# Designing an antibody Fv against cytochrome c oxidase assembly factor 4 homolog

The target is the mitochondrial cytochrome c oxidase assembly factor 4 homolog from Neoptera.

Target sequence: MLDFWRKEEPKQDEDEDPVTRLMKQTGCLELHHEVQYCIAERKDWRLCQEEVKKFRSCMDAYNAKRKESLK

Starting Fv, with VH and VL each numbered sequentially: VH: EVQLVESGGGLVQPKGSLKLSCATSGFTFSDDSMHWVRQAPGKDLEWVARISNKAMNYATYYAASVKDRITISRDDSQSMLYLEMNSLRSEDTAMYYCVRENVATFPGKSDFWGQGTTLTVSS VL: EIQMTQTTSSLSASLGDRVTISCRASQDVGSYLNWYQQQPDGAVKLLIYYAFMLRSGVPSRFSGSGSGTDYSLTITNLEQEDIATYFCQQRSEDPWTFGGGTKLEIK

Folding the sequences together gives this model.
Amino acid sequence: MLDFWRKEEPKQDEDEDPVTRLMKQTGCLELHHEVQYCIAERKDWRLCQEEVKKFRSCMDAYNAKRKESLK
Amino acid sequence: EVQLVESGGGLVQPKGSLKLSCATSGFTFSDDSMHWVRQAPGKDLEWVARISNKAMNYATYYAASVKDRITISRDDSQSMLYLEMNSLRSEDTAMYYCVRENVATFPGKSDFWGQGTTLTVSS
Amino acid sequence: EIQMTQTTSSLSASLGDRVTISCRASQDVGSYLNWYQQQPDGAVKLLIYYAFMLRSGVPSRFSGSGSGTDYSLTITNLEQEDIATYFCQQRSEDPWTFGGGTKLEIK
């Protein structure tokens, strides 16, 4: 059962909040979910450093690419 | 609803001692990392100490400016956070905030601050 | 530890204006940066986490931007209740460090 965690999560994907929409645009949504999953499992984001590092690297690459296109 | 209520502030003599308390409710206290943050009159906010949650084995961390003079502790059965301060100095005069770090969600998303309690160290 | 700098200590603006408050970190904080509103009575409220994610319940006229070491908070259509001090905080690493704050006054 992939949804074992009793979390306060969005169930209205058609009215998705701006954060989720932005994550889809960055291409980092899957890594964002991996961070959330790790946090739900380990109960502290400090125990999820590998997932956080991968997500941060993805966001950094997006931001660098976006900054170059704005030149 | 999340509530953080600090107490135990007041006027104290230099070199004295004081214990601040933070009563919490509306969340699973044992899941969260807890902090004390202070602000002296007209000064910047300064992080003071952290005590981690049960998953991190309640590890404690202190700012260099207060190390060896303070002890952060928690009582998960009563949902209470404490800051015990000894050898008080005039520079310890500040508003002290109890801060919840919800570490079971994305960093920063559900951080919550109490309204603070004031400690004044007389000259 | 990471130094956070807000070079503007106070701002005066008119109702309905748009203002931008800047925050600079001494090293890359990876967008792990919060913006807070501190009321005159000292009450502190989270506005934005992760540099640009609006906390639930905060009006959409608040927004955050930036990356790396340079971040900004933008407030549009200023209202009377926006009289407050705004500060940034990095939480990329311990210890948490805070900007010196920008006091917003509305004329």

Every structure and binding effect described here is computed, not measured.

Step 1. The first variant combines VH R50Y + VH P107M + VL R91V, in CDR-H2, H3 and L3. The starting design has no reliable pose, so the old residues have no assignable contacts. The calculation finds essentially no difference, and the start remains the current lead. VH Tyr50 only grazes target Arg46, while VH Met107 and VL Val91 make no lasting contact.

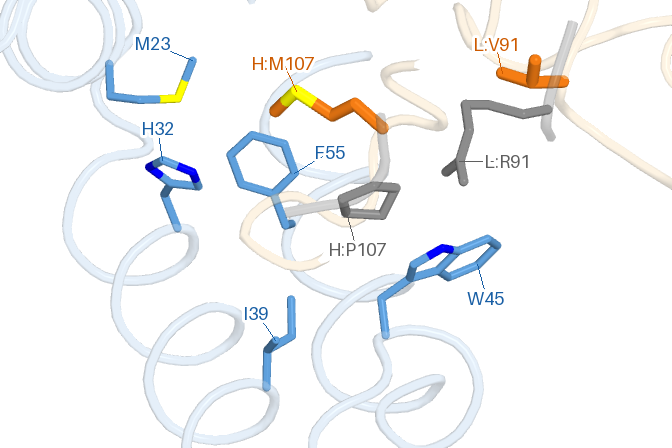
VH P107M + VL R91V with target residues including Ile39, Trp45 and Phe55; old side chains are gray, new ones orange and the target's blue. Here and below, any dashes link polar atoms that lie close in one sampled model; the text counts only contacts that most of the models share.

Step 2. VH S52D puts an acid in CDR-H2, replacing a serine whose contacts are likewise undefined. This substitution is predicted to stabilize the complex and is carried forward. VH Asp52 forms a salt bridge with target Arg46. Pairing a carboxylate with that positive side chain probably helps settle the Fv in one orientation.

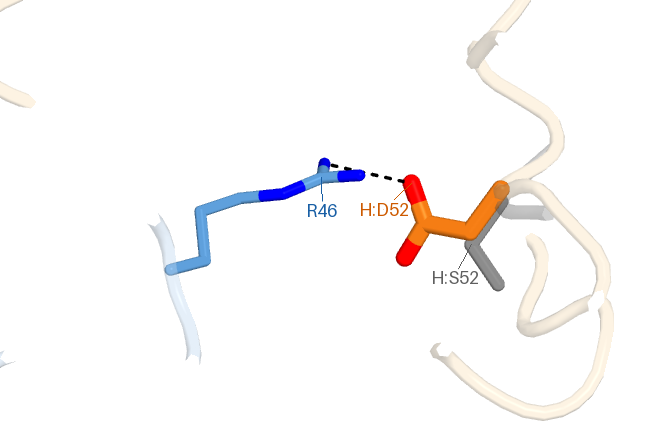
VH S52D with target Arg46, the old binder overlaid on the new pose.

Step 3. Next comes VH T28L + N53D + V103Y. Thr28 in CDR-H1 has no stable contact, and Asn53 in CDR-H2 brushes target Asp44 and Arg46. Val103 in CDR-H3 rests against target Asp44 and shares a backbone hydrogen bond with Trp45. The calculation strongly disfavors the combination, and no reliable pose remains. Tyrosine may crowd the backbone pairing, or the new acid may repel Asp44, but the three effects cannot be separated.

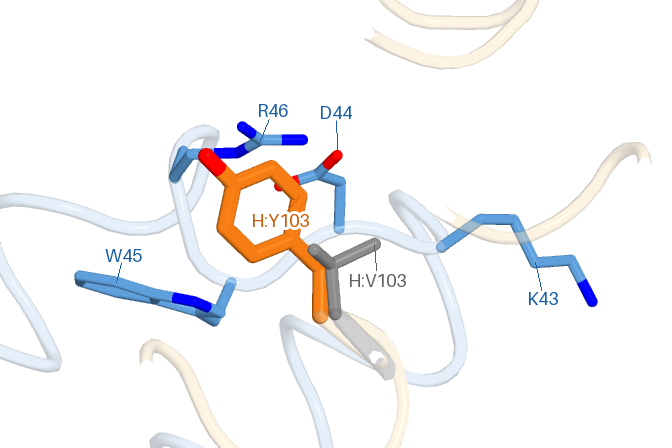
VH V103Y with target Lys43, Asp44, Trp45 and Arg46, overlaid on the earlier pose.

Step 4. VL R91M replaces a CDR-L3 arginine that lightly touches target Trp45. The variant underperforms in silico. Methionine makes the same marginal contact, which suggests that removing the charge is not enough when the new side chain engages the indole ring no better.

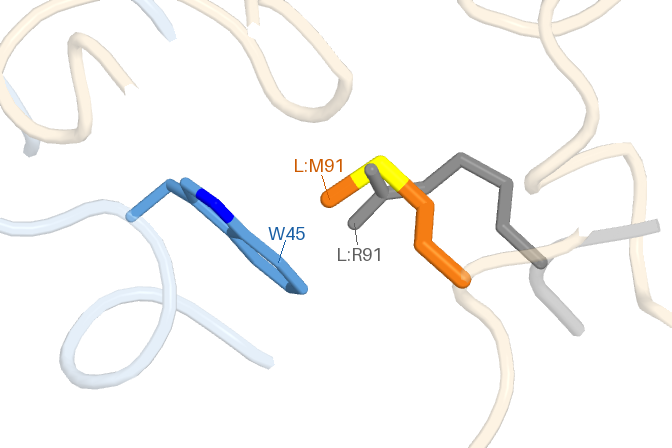
VL R91M with target Trp45.

Step 5. VH R100L exchanges a CDR-H3 arginine that forms a salt bridge with target Glu8. The variant performs about as well as the current lead in silico and is not kept. Leucine finds no lasting partner, and the pose shifts. The bridge to Glu8 appears dispensable, although the shift may compensate for its loss.

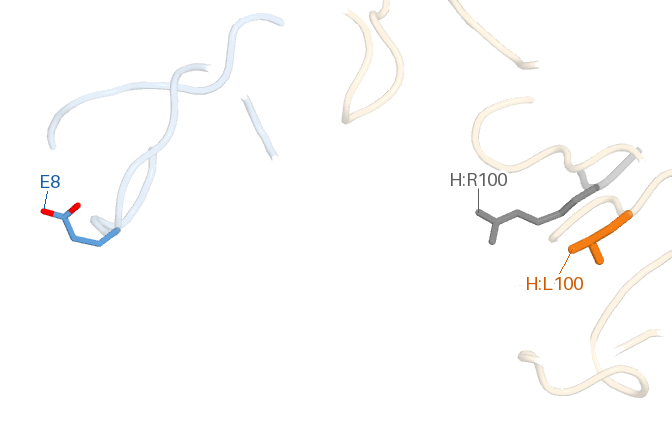
VH R100L with target Glu8.

Step 6. VL S56Y enlarges a CDR-L2 serine that just reaches target Glu9. The substitution is predicted to destabilize the complex. The tyrosine nevertheless lies against target Glu9 and Pro10, while VH Pro107 gains contact with target Val52 and VL Arg91 with Trp45. However, VH Asp111 now sits near target Glu8, and repulsion between these acids may outweigh the added packing.

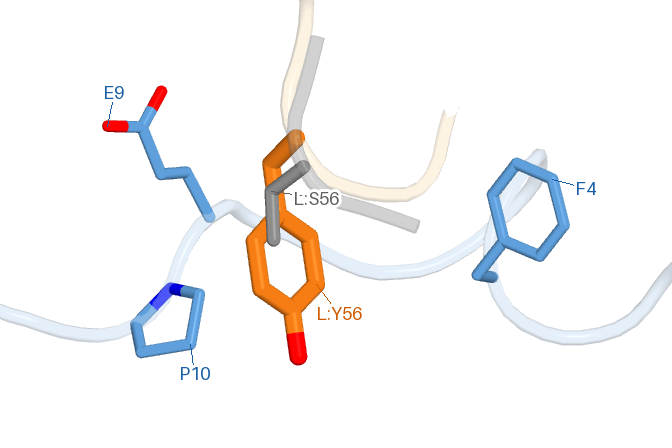
VL S56Y with target Phe4, Glu9 and Pro10.

Step 7. VH N53P alters the CDR-H2 asparagine that skims target Asp44 and Arg46. The variant underperforms badly in silico and has no dependable pose. Proline restricts the backbone and removes its amide hydrogen, so it may distort the loop right beside VH Asp52 and its salt bridge.

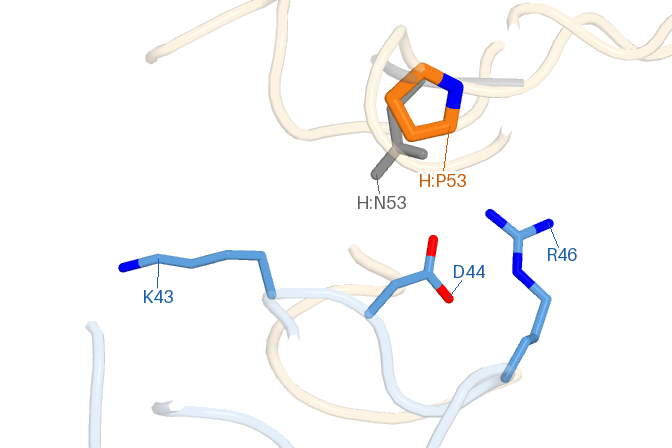
VH N53P with target Lys43, Asp44 and Arg46, overlaid on the earlier pose.

Step 8. VL S56D changes the serine at the edge of target Glu9 to an acid. A large destabilization is predicted, and the pose becomes uncertain. The carboxylate would probably be repelled by Glu9. Together with step 6, this suggests that a small neutral residue suits the position better than either bulk or negative charge.

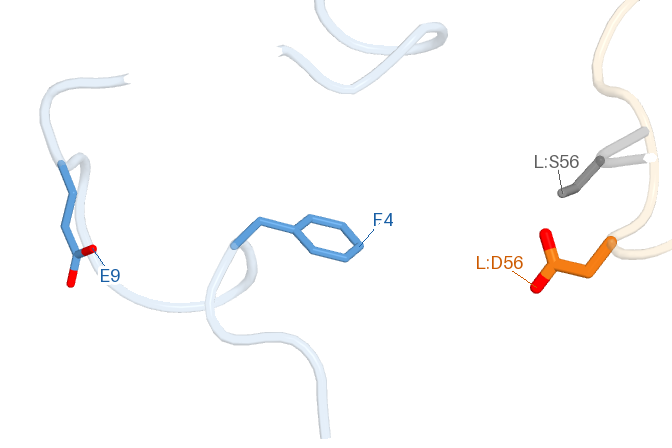
VL S56D with target Phe4 and Glu9.

Step 9. VH T28D introduces an acid in CDR-H1, where the threonine has no persistent target contact. The substitution is heavily disfavored by the calculation, which can no longer place the Fv with confidence. The contacts do not explain this result.

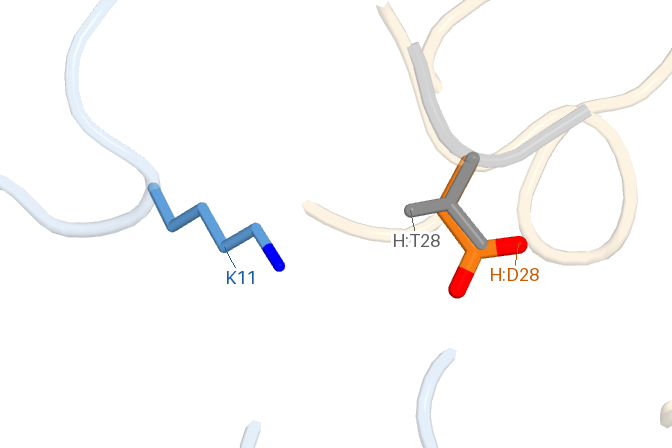
VH T28D with target Lys11, overlaid on the earlier pose.

Step 10. VH T28P + VH E101V + VL Y50S changes three loops. VH Thr28 has no stable partner, VH Glu101 in CDR-H3 grazes target Trp45, and VL Tyr50 in CDR-L2 lies against target Phe55. The set is predicted to destabilize the complex severely and leaves no trustworthy pose. Losing the aromatic contact with Phe55 is one plausible cause. Yet every variant that replaces VH Thr28 has lost its pose, so VL Y50S cannot be singled out.

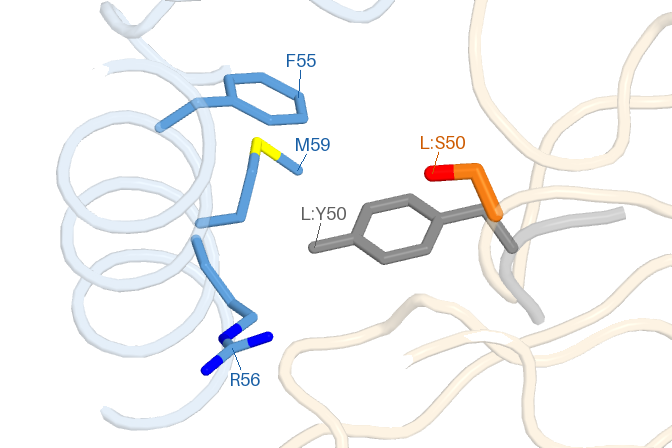
VL Y50S with target Phe55, Arg56 and Met59.

Step 11. VH F27Y adds a hydroxyl to a CDR-H1 phenylalanine that makes no sustained contact with the target. The calculation disfavors it. Tyrosine makes no such contact either, so the interface offers no explanation, though the hydroxyl might disturb the loop's own packing.

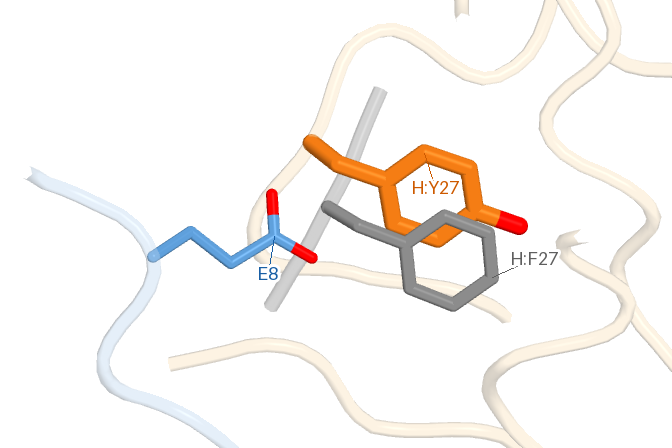
VH F27Y with target Glu8.

Step 12. VL G30A adds a methyl group in CDR-L1, where the glycine lightly touches target Arg56. This variant underperforms the current lead in silico. The alanine presses against Arg56, and VL Arg91 gains packing with target Trp45 but also approaches target Arg46. Bringing two positive charges together may cost more than the new contacts provide.

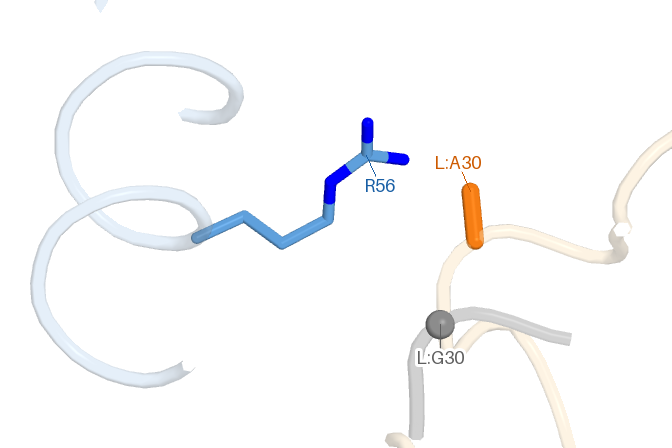
VL G30A with target Arg56.

Step 13. VL R91F places an aromatic ring where the CDR-L3 arginine makes only glancing contact with target Trp45. The substitution is strongly favored by the calculation, and the variant becomes the current lead. Phenylalanine packs against Trp45. VH Glu101 gains a hydrogen bond to Trp45 and a salt bridge with target Arg46, while VH Asp52 loses its bridge to that arginine. Methionine also removed the charge but did not help, so the likely advantage is a flat, rigid ring that fits against the indole.

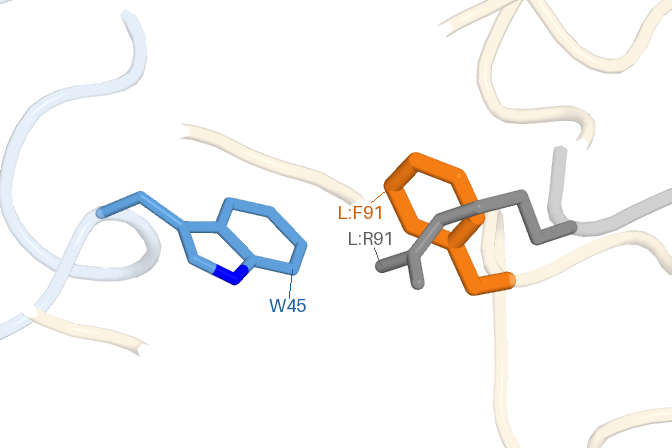
VL R91F with target Trp45.

Step 14. The substitutions here are VH A104R + VH D111N + VL F52Y. In CDR-H3, Ala104 contacts target Lys43 and Asp111 has no lasting partner; in CDR-L2, Phe52 rests on target Met59. The combination outperforms the current lead in silico, and all three are carried forward. VH Arg104 and VL Tyr52 keep the same partners, and VH Asn111 still has none, but the pose shifts. VH Asp52 regains its bridge to target Arg46, the backbone of VL Gly30 hydrogen-bonds to Arg56, and VL Tyr50 reaches target Val52. Meanwhile, VH Val2 releases target Arg6 and Glu8, and VH Met56 leaves Leu47. The gain may come from this reseating and cannot be assigned to one substitution.

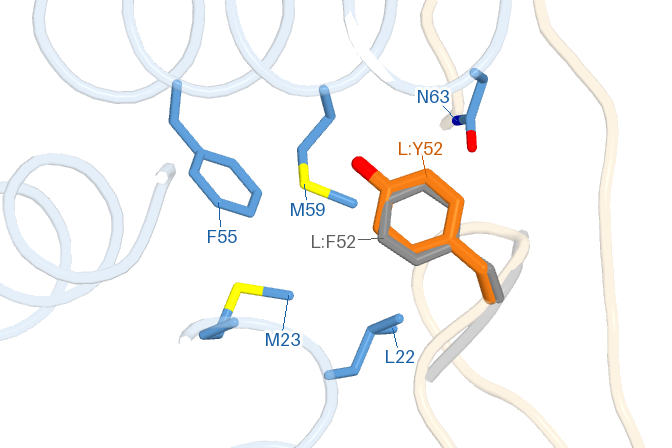
VL F52Y with target Leu22, Met23, Phe55, Met59 and Asn63.

Step 15. VL Y52A removes the CDR-L2 ring that sits against target Met59. The complex is predicted to be much less stable. Alanine only brushes target Leu22, and nearby VL Leu54 loses its contact with Pro18. Both phenylalanine and tyrosine reach Met59, so an aromatic ring probably fills this space and supports the rest of the loop.

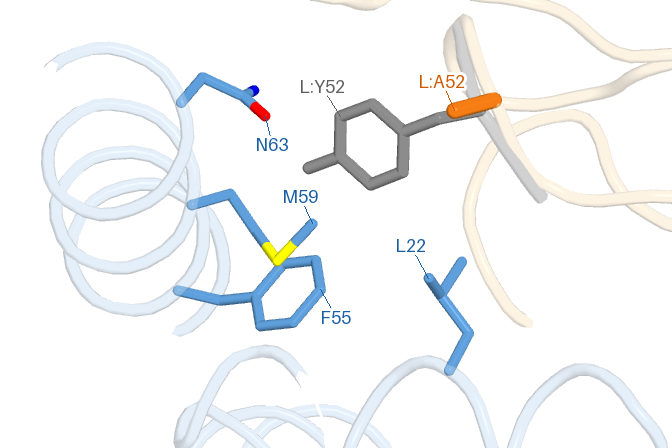
VL Y52A with target Leu22, Phe55, Met59 and Asn63.

Step 16. In VH R104Y + VH T105S + VL L54E, the outgoing residues are VH Arg104 against target Lys43, VH Thr105 skimming Ile39 and Trp45, and VL Leu54 against Pro18. The variant falls far short of the current lead in silico. Both new VH residues keep the old contacts, but VL Glu54 only grazes target Pro18 and Val19, and VL Met53 loses target Met23. A charge on this hydrophobic patch is the likeliest cause, although it is not tested alone.

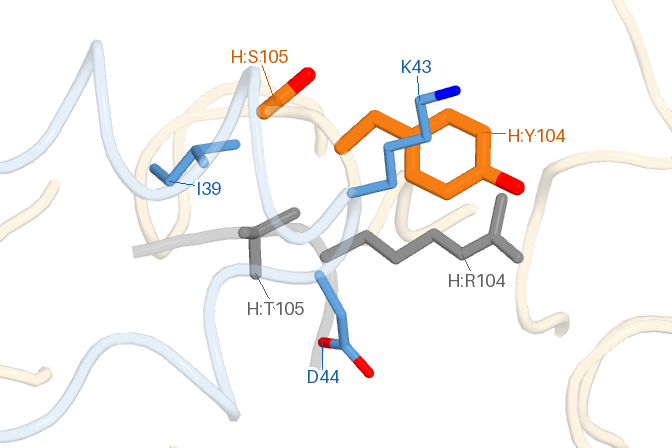
VH R104Y + T105S with target Ile39, Lys43 and Asp44.

Step 17. VH E101Y + T105K + P107S reworks CDR-H3. In the current lead, Glu101 lightly touches target Trp45, Thr105 brushes Ile39 and Trp45, and Pro107 packs against Trp45. The calculation strongly disfavors this set and yields no reliable pose. All three residues border the tryptophan, so added bulk, a new charge or the loss of proline's rigidity could each disrupt the fit.

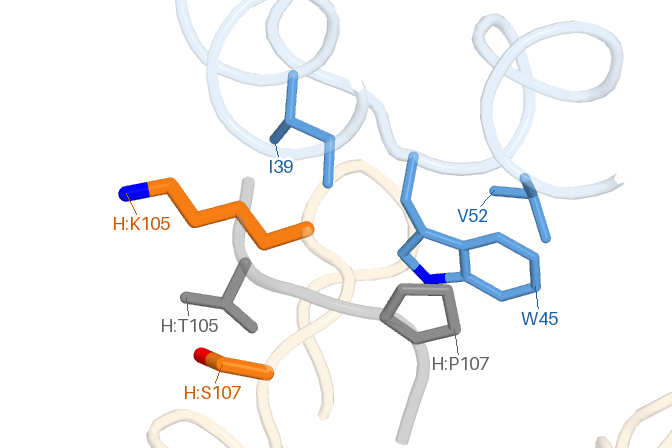
VH P107S + T105K with target Ile39, Trp45 and Val52, overlaid on the earlier pose.

The best design is the one from step 14, carrying VH S52D + A104R + D111N and VL F52Y + R91F. It far outperforms the start in silico, and its interface is predicted with confidence.

Final sequence: VH: EVQLVESGGGLVQPKGSLKLSCATSGFTFSDDSMHWVRQAPGKDLEWVARIDNKAMNYATYYAASVKDRITISRDDSQSMLYLEMNSLRSEDTAMYYCVRENVRTFPGKSNFWGQGTTLTVSS VL: EIQMTQTTSSLSASLGDRVTISCRASQDVGSYLNWYQQQPDGAVKLLIYYAYMLRSGVPSRFSGSGSGTDYSLTITNLEQEDIATYFCQQFSEDPWTFGGGTKLEIK

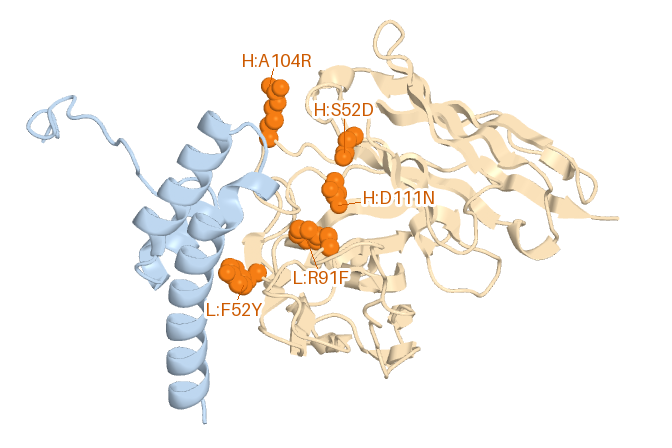
The whole final complex, with the target in pale blue, the binder in pale orange and side chains that differ from the start as orange spheres.

The predictions favor a binder that surrounds target Trp45 with rings: VL Phe91, VL Tyr32 and VH Pro107, with VH Val103 supplying a backbone hydrogen bond. An aromatic residue at VL 91 gives the largest predicted gain from a single substitution.

They also favor large nonpolar side chains across the target's helices. VH Phe106 covers His32, Val35 and Phe55. VL Tyr50 covers target Val52 and Phe55, VL Tyr52 covers Met59, VL Met53 covers Val19, Met23 and Phe55, and VL Leu54 covers Pro18. Of these, only the ring at VL 52 is tested on its own.

Among polar contacts, the calculations favor an acid at VH 52 facing target Arg46, which also has the like-charged VH Arg50 nearby. VL Tyr32 hydrogen-bonds to target Gln49, and the backbone of VL Gly30 to Arg56. VH Arg104 packs against target Lys43, though its charge is not shown to be needed.

The predictions argue against shrinking VL Tyr52, enlarging VL Gly30, putting proline at VH 53, or placing an acid or a bulky ring at VL 56. Charge at VL 54 is also suspect. VH Phe27 and Thr28 are best left alone despite their lack of target contacts. Extra contacts do not by themselves improve predicted binding, particularly when they draw like charges together.